Student: Which surface of the target does the binder cover?

Tutor: The modelled site spans several strands and neighbouring loops of UPF0235 protein GW769_09940, from Alphaproteobacteria, mixing charged side chains with leucines.

Student: The target sequence is: MKLTEHNNKVRLLVKLTPSASQNKLVSLEEDLLGEVILKAMVTVVPEKGQANKALIKLFSKSLNLPKSAFEIVRGELSRTKLFEIDCTAKELLQKFQSLKLP

The starting nanobody is: EVQLVESGGGLVQPGGSLRLSCAASGFTRRIYIYAWFRQAPGKEREFVAESMRTDPPDYGASVVGRFTMSRDDSKNTVYLQMNSLRAEDTAVYYCAAEVLSPRLEASDYWGQGTLVTVSS

Modelled complex:
Amino acid sequence: MKLTEHNNKVRLLVKLTPSASQNKLVSLEEDLLGEVILKAMVTVVPEKGQANKALIKLFSKSLNLPKSAFEIVRGELSRTKLFEIDCTAKELLQKFQSLKLP
Amino acid sequence: EVQLVESGGGLVQPGGSLRLSCAASGFTRRIYIYAWFRQAPGKEREFVAESMRTDPPDYGASVVGRFTMSRDDSKNTVYLQMNSLRAEDTAVYYCAAEVLSPRLEASDYWGQGTLVTVSS
């Protein structure tokens, strides 16, 4: 599994489930076409950017990076979002491996 | 460049059905997501449905079980079948497409919208 770097940052597709039973990183998956997708869930409703803020908070705590390291570059209103993460691909893969995502 | 044109909106009674279409043209082979959004008067734009390549469609909680999204890649067209329509479904419905470059540089394209009115 390889993460894509763009301008020394990682770009990653994230599929968000809002209004879920818990806040968690669910899985890191590669689809049939080779795109890497991080699946996550948050308990907050998808209104007024609340789900996006909760998602960034979850990422920051789970991956031990400041909230400022995370930017939604596309899909603010969508369930699937393109994130830019101020972290190297190597470091980010190591962080995901330490979380033992399925 | 990608262009999206919605059609199929109109006036329908509560409990009725409509099928929306969104025809894409241009560099459509790099489209990885098609999506439907809607915007009711005085409200923020709301997610309705999306279809990402081989994944099953995903739906907003307010429409799951009533709306069905499909895509026909041979015609570069996506559809939204809307059943059991309610007054709260009244909105301008937008088709959207996400295009990726080889370096995951994403571009969003939006249609002009089609009005759906469910009489109360």
């Amino acid at each position: 599994m390889k993460l894509t770097e763009h301008n020394n940052k990682v770009r990653l597709l994230v599929k968000l489930t809002p209004s879920a039973s818990q806040n968690k990183l669910v899985s890191l998956e590669e689809d049939l076409l080779g795109e890497v997708i991080l699946k996550a869930m948050v308990t907050v409703v998808p209104e007024k950017g609340q789900a996006n803020k909760a998602l960034i908070k979850l990422f920051s705590k789970s991956l031990n990076l400041p909230k400022s390291a995370f930017e939604i570059v596309r899909g603010e209103l969508s369930r699937t979002k393109l994130f830019e993460i101020d972290c190297t691909a190597k470091e980010l893969l190591q962080k995901f491996q330490s979380l033992k995502l399925p | 460049e990608v262009q999206l044109v919605e059609s199929g909106g109109g006036l329908v009674q509560p409990g009725g059905s409509l099928r929306l279409s969104c025809a894409a043209s241009g560099f459509t082979r790099r489209i990885y997501i098609y999506a439907w959004f809607r915007q009711a008067p005085g409200k923020e734009r709301e997610f309705v449905a999306e279809s990402m390549r081989t994944d099953p469609p995903d739906y907003g909680a307010s429409v799951v079980g009533r709306f069905t999204m499909s895509r026909d890649d041979s015609k570069n067209t996506v559809y939204l079948q809307m059943n059991s329509l309610r007054a709260e479904d009244t909105a301008v419905y937008y088709c959207a497409a996400e295009v990726l470059s080889p370096r995951l540089e994403a571009s969003d394209y939006w249609g002009q919208g089609t009005l759906v009115t469910v009489s109360s």

How should I read the results?

Tutor: All structures and binding outcomes are computational estimates, and none has been measured. Numbering is sequential along each chain, without an antibody scheme.

Student: The first candidate carries p.Glu105Asp and p.Asp108Leu in CDR3. What happens?

Tutor: The starting nanobody has no reliable pose, so the old contacts are unknown. Predicted binding is weaker, and the start remains the running best. This candidate cannot be placed confidently either, leaving the loss unexplained.

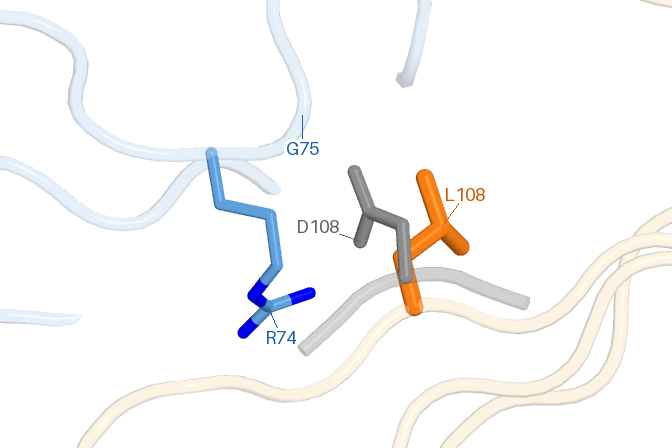
Binder p.Asp108Leu with target Arg74 and Gly75, showing the old side chain in gray, the new in orange and target residues in blue. Only one of the repeated predictions is pictured each time, with dashes for its possible hydrogen bonds; a bond that most other predictions lack is treated as absent in the text.

Student: What about p.Met52Phe in CDR2 with p.Val99Leu in CDR3, again without known contacts?

Tutor: This is a better predicted binder, and both substitutions carry forward. A pose emerges with Phe52 against target Ile37 and Thr80, while Leu99 makes no consistent contact. The ring may supply useful packing, though neither substitution is tested alone.

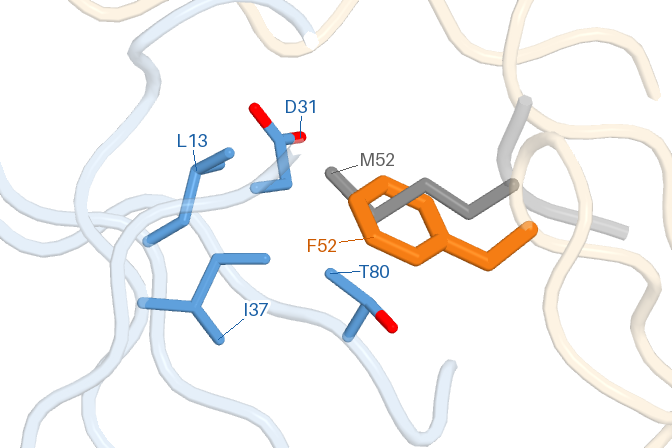
Binder p.Met52Phe with target Leu13, Asp31, Ile37 and Thr80.

Student: And p.Ser101Met with p.Arg103Tyr, in CDR3?

Tutor: Ser101 grazes target Glu35 and Leu82, and Arg103 forms a salt bridge with that glutamate. The pair underperforms in silico and is dropped. The pose becomes uncertain, perhaps through the lost charge pairing or the added bulk at 101.

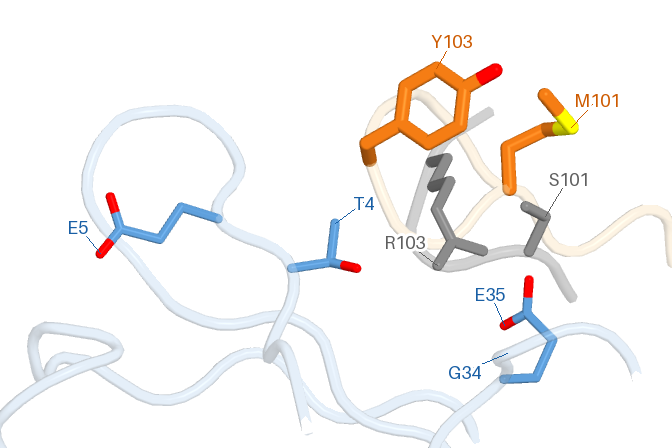
Binder p.Arg103Tyr and p.Ser101Met with target Thr4, Glu5, Gly34 and Glu35.

Student: How do p.Leu104Gly and p.Ala106Tyr fare in the same loop?

Tutor: Leu104 has no stable partner, while Ala106 makes a backbone hydrogen bond to target Arg74. Predicted binding is about level, so the running best stands. Tyr106 lies against target Arg74 and Leu82, and binder Asp55 pairs with target Lys39, but binder Leu100 and Arg103 lose contacts. Gains and losses may cancel.

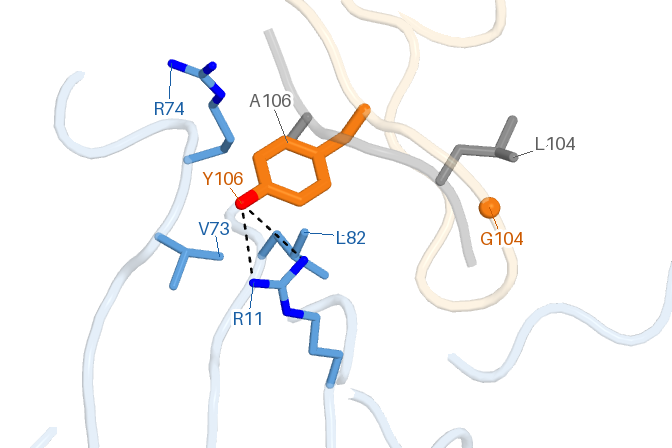
Binder p.Ala106Tyr and p.Leu104Gly with target Arg11, Val73, Arg74 and Leu82.

Student: What of p.Tyr59Thr in CDR2 with p.Pro102Asp in CDR3?

Tutor: Tyr59 brushes target Arg79, and Pro102 nestles against target Thr4, Arg11, Leu13 and Leu82. The calculation strongly disfavors this candidate, and no dependable pose remains. A carboxylate probably suits that partly hydrophobic patch poorly, although losing the tyrosine may contribute.

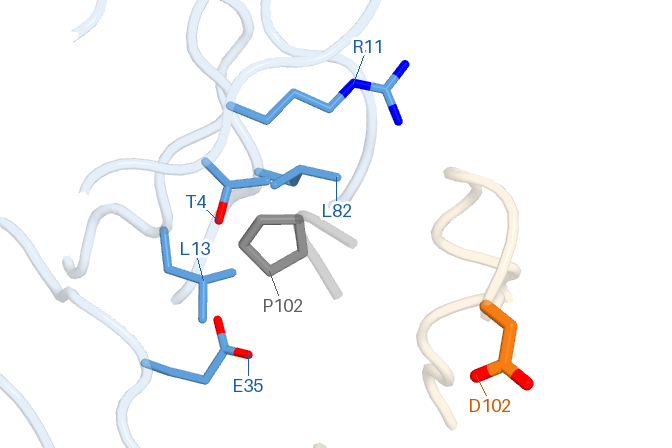
Binder p.Pro102Asp, laid onto the earlier pose, with target Thr4, Arg11, Leu13, Glu35 and Leu82.

Student: What does p.Glu98Ile do alone?

Tutor: Glu98, in CDR3, hydrogen-bonds to target Ser78. Predicted binding is essentially unchanged, so glutamate stays. Ile98 hardly reaches that serine, but binder Glu50 gains a hydrogen bond to it, possibly compensating.

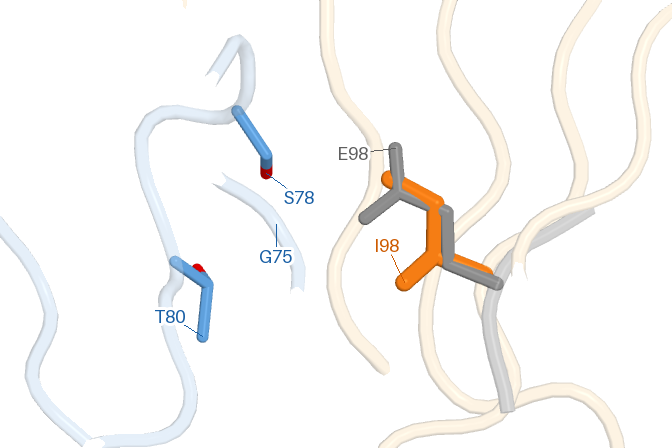
Binder p.Glu98Ile with target Gly75, Ser78 and Thr80.

Student: And p.Ile33Leu in CDR1 with p.Ala106Gly?

Tutor: Binder Ile33 rests on target Thr80, and Ala106 has its backbone bond to target Arg74. Predicted binding is stronger, making this the running best. Both contacts persist, while binder Leu100 leaves target Lys81, so the contacts do not explain the gain.

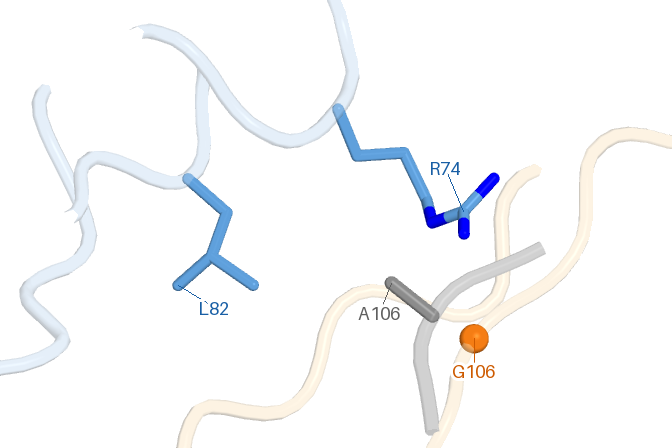
Binder p.Ala106Gly with target Arg74 and Leu82.

Student: What follows from p.Asp55Gly in CDR2 with p.Asp108Glu?

Tutor: Asp55 forms a salt bridge with target Lys15, and Asp108 another with target Arg74. The candidate roughly ties in silico and is not kept. Neither new residue holds a contact, suggesting that these bridges contribute little.

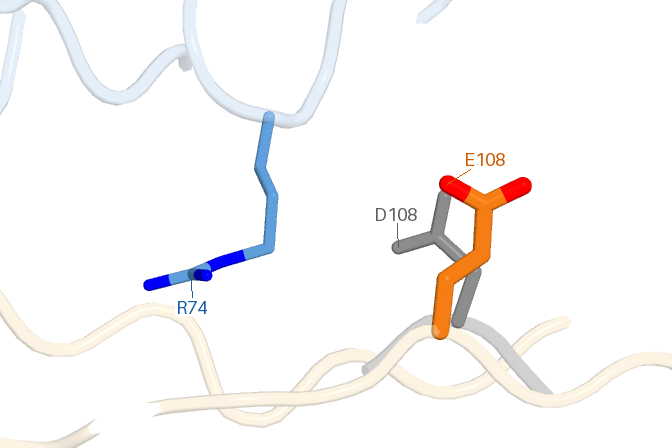
Binder p.Asp108Glu with target Arg74.

Student: How about p.Phe52Ser with p.Ser101Asp?

Tutor: Phe52 sits against target Ile37 and Thr80, and Ser101 skims target Leu82. This is a poorer predicted binder. Ser52 loses the packing, and Asp101 lies near the like charge of target Glu35. Either could hurt, despite a new salt bridge from binder Asp58 to target Arg79.

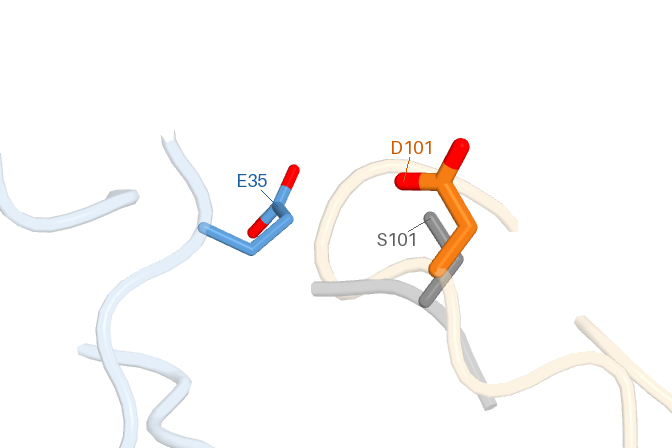
Binder p.Ser101Asp with target Glu35.

Student: And if p.Ser101Asp comes with p.Tyr34Met in CDR1?

Tutor: Tyr34 has no regular target contact, and Ser101 only that light touch. This pair outperforms the running best in silico and replaces it. Met34 finds no partner and Asp101 again lies near target Glu35, but other contacts rearrange: binder Arg53 meets target Leu33, binder Asp58 pairs with target Arg79, and a backbone bond to target Arg74 passes from binder Gly106 to Leu99. By inference, losing Phe52 is the likelier problem in the previous candidate.

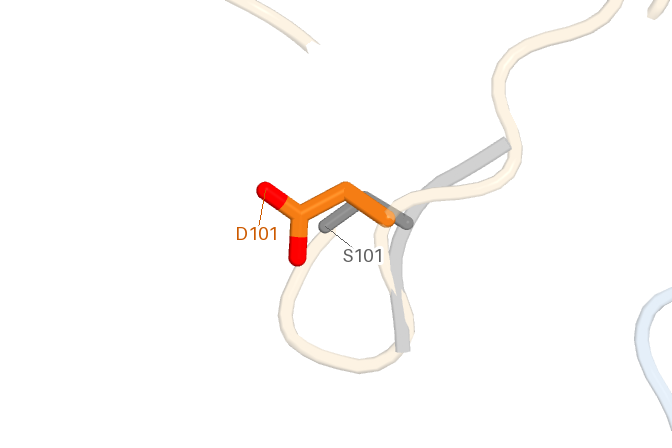
Binder p.Ser101Asp, with no target residue close enough to draw.

Student: What about p.Glu50Asp in CDR2 with p.Pro102Val?

Tutor: Glu50 lies against target Arg79 and hydrogen-bonds to the backbone of target Arg79 and Thr80, plus the threonine's side chain. Pro102 now contacts target Thr4, Arg11, Glu35 and Leu82. Predicted binding is far weaker, with no reliable pose. Aspartate may be too short for those bonds, and valine lacks proline's backbone constraint.

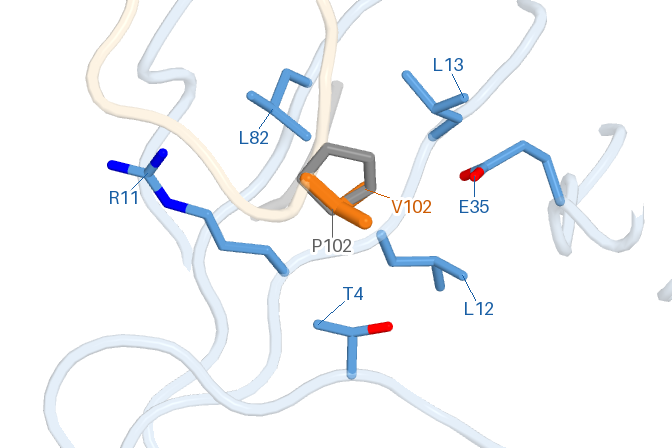
Binder p.Pro102Val with target Thr4, Arg11, Leu13, Glu35 and Leu82.

Student: What does p.Pro102Ser do by itself?

Tutor: Starting from those same proline contacts, it is predicted to weaken binding. Ser102 merely grazes target Thr4, and binder Leu99 and Leu104 lose backbone bonds to target Arg74, though Gly106 regains one. Proline probably both fills the patch and shapes CDR3.

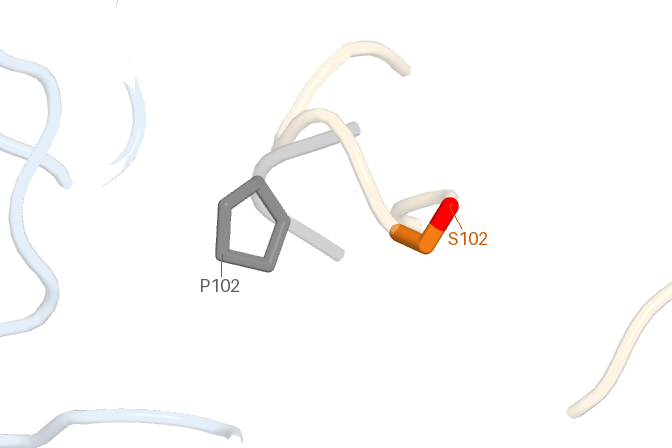
Binder p.Pro102Ser, with the old binder laid onto the new pose and no target residue near enough to draw.

Student: And p.Glu98Tyr with p.Asp108Trp?

Tutor: Glu98 bonds to target Ser78, while Asp108 now just brushes target Arg74 and Gly75. The candidate is a much poorer predicted binder. Tyr98 leans on target Arg74 and Trp108 skims Gly75, but binder Glu44, Asp58 and Trp110 lose contacts with target Lys48, Arg79 and Leu77, respectively. Two bulky rings may disturb how the nanobody sits.

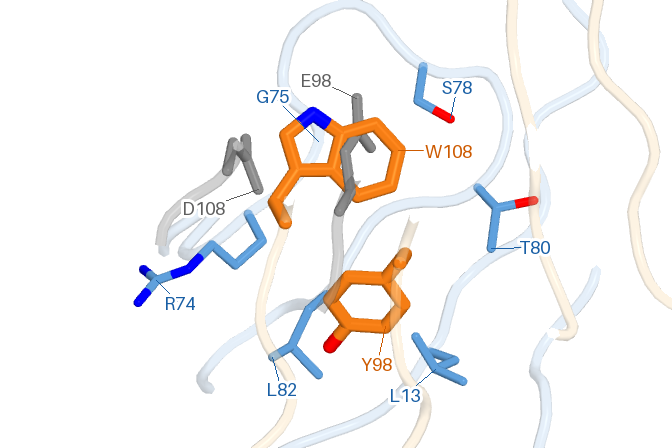
Binder p.Glu98Tyr and p.Asp108Trp with target residues including Arg74, Gly75 and Ser78.

Student: How do p.Glu50Thr and p.Asp58Gln fare in CDR2?

Tutor: Glu50 holds its hydrogen bonds to target Arg79 and Thr80, and Asp58 bridges to target Lys15 and Arg79. The pair is heavily disfavored by the calculation. The pose shifts, Thr50 has no lasting contact, and Gln58 only grazes target Leu77. Removing both acids probably releases this basic region.

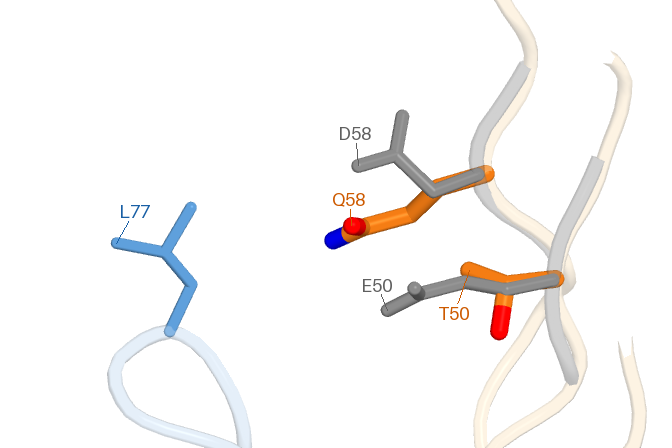
Binder p.Glu50Thr and p.Asp58Gln with target Leu77, the old binder laid onto the new pose.

Student: What of p.Glu50Arg with p.Arg53Tyr?

Tutor: Glu50 has the same network, while Arg53, also in CDR2, pairs with target Asp31 and lies along target Leu33 and Glu35. Predicted binding is much weaker, and the pose is unresolved. Arg50 may be repelled by target Arg79, and tyrosine cannot replace the salt bridge.

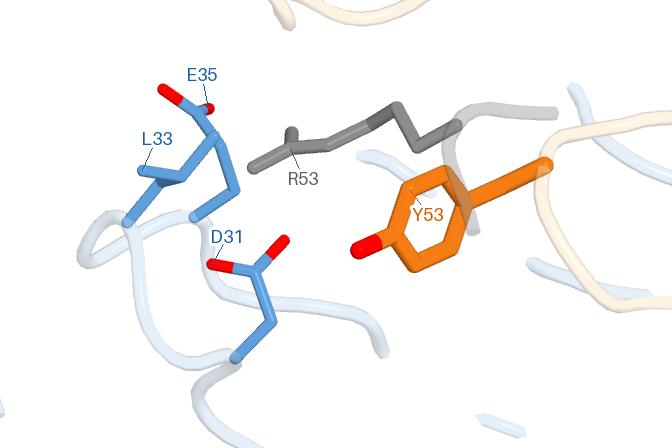
Binder p.Arg53Tyr with target Asp31, Leu33 and Glu35.

Student: And p.Asp101Phe alone?

Tutor: Asp101 sits near the like-charged target Glu35. Its replacement underperforms in silico. Phe101 scarcely reaches target Leu82, and binder Glu44, Arg53 and Asp58 lose contacts while others form. That rearrangement seems to outweigh any relief from repulsion.

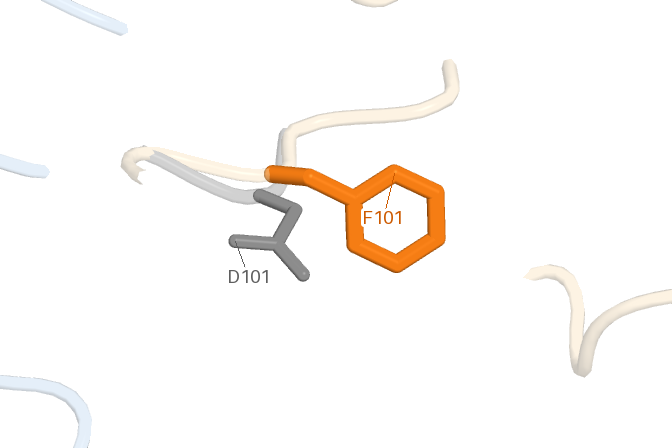
Binder p.Asp101Phe, with no target residue within drawing range.

Student: What does p.Glu98Ile do on the current running best?

Tutor: Glu98 still bonds to target Ser78. Here the substitution is predicted to strengthen binding and is kept. Ile98 settles against target Gly75, binder Leu100 regains target Lys81, and binder Asp101 adds a backbone bond to target Arg74. Given the earlier tie, the benefit appears to depend on substitutions adopted in between.

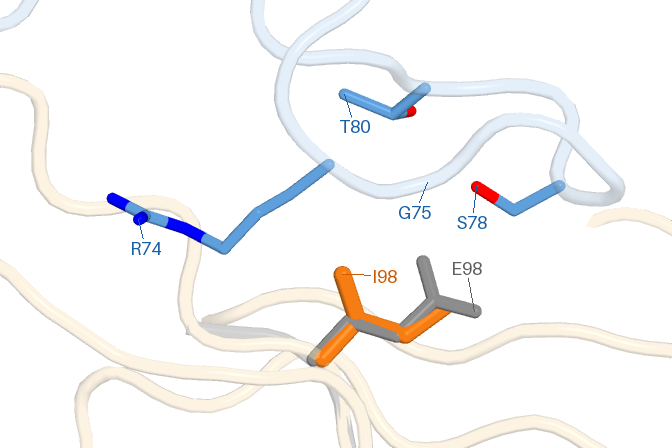
Binder p.Glu98Ile with target Arg74, Gly75, Ser78 and Thr80.

Student: How about p.Arg29Ile in CDR1?

Tutor: Arg29 makes no consistent target contact. The calculation favors the substitution, giving a new running best. Ile29 has no partner either, but binder Arg53 gains packing against target Leu33, and binder Leu100 against target Arg74. The effect is presumably indirect.

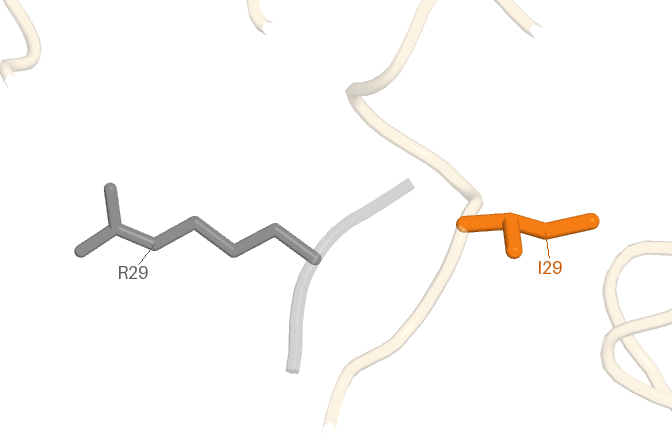
Binder p.Arg29Ile, with the old binder laid onto the new pose and no target residue close enough to draw.

Student: And p.Asp55Gly with p.Asp101Ser?

Tutor: Asp55 now lacks a stable contact, and Asp101 has its backbone bond to target Arg74 while lying near target Glu35. Predicted binding is about the same, so neither is adopted. Gly55 has no partner, and Ser101 brushes target Leu82. Target Arg74 loses backbone bonds from binder positions 101 and 104 but gains a salt bridge with Asp108. Neither replaced aspartate seems essential here.

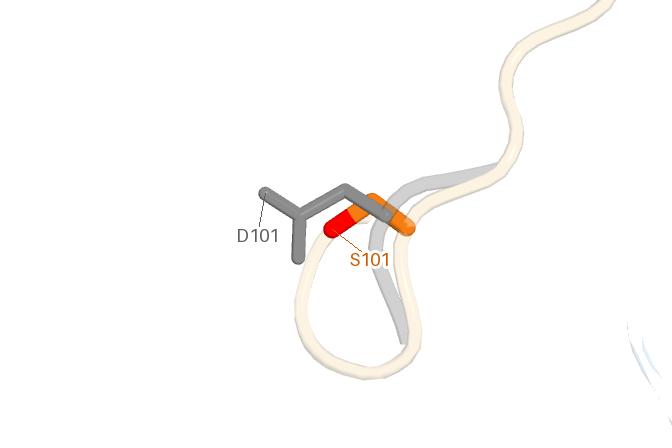
Binder p.Asp101Ser, with no target residue near enough to draw.

Student: Which design is best overall?

Tutor: It combines p.Arg29Ile, p.Ile33Leu, p.Tyr34Met, p.Met52Phe, p.Glu98Ile, p.Val99Leu, p.Ser101Asp and p.Ala106Gly. Its predicted binding is far stronger than the start's, with a confidently modelled interface.

Its sequence is: EVQLVESGGGLVQPGGSLRLSCAASGFTIRIYLMAWFRQAPGKEREFVAESFRTDPPDYGASVVGRFTMSRDDSKNTVYLQMNSLRAEDTAVYYCAAILLDPRLEGSDYWGQGTLVTVSS

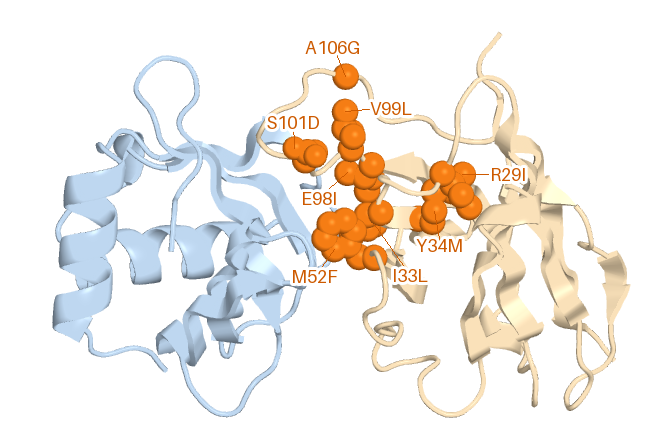
The final complex, with the target pale blue, the binder pale orange and side chains differing from the start as orange spheres.

Student: What does this target want from a binder?

Tutor: In CDR2, the predictions favor glutamate at 50 to hydrogen-bond with target Arg79 and Thr80, phenylalanine at 52 against target Leu13 and Thr80, and complementary charges: Arg53 for target Asp31, and Asp58 for target Lys15 and Arg79. That evidence comes from paired substitutions.

In CDR3, single substitutions support proline at 102, against target Thr4, Arg11, Glu35 and Leu82, and, in a suitable background, isoleucine at 98 against target Gly75. The loop's backbone bonds to target Arg74, with binder Leu100 packing alongside. Framework aromatics add to the modelled interface, with Phe37 and Trp110 on target Leu77 and Phe47 on target Arg79.

The predictions disfavor every candidate that replaces binder Glu50 or Pro102, as well as those with serine at 52, a bulky hydrophobic residue at 101, or large aromatics at both 98 and 108.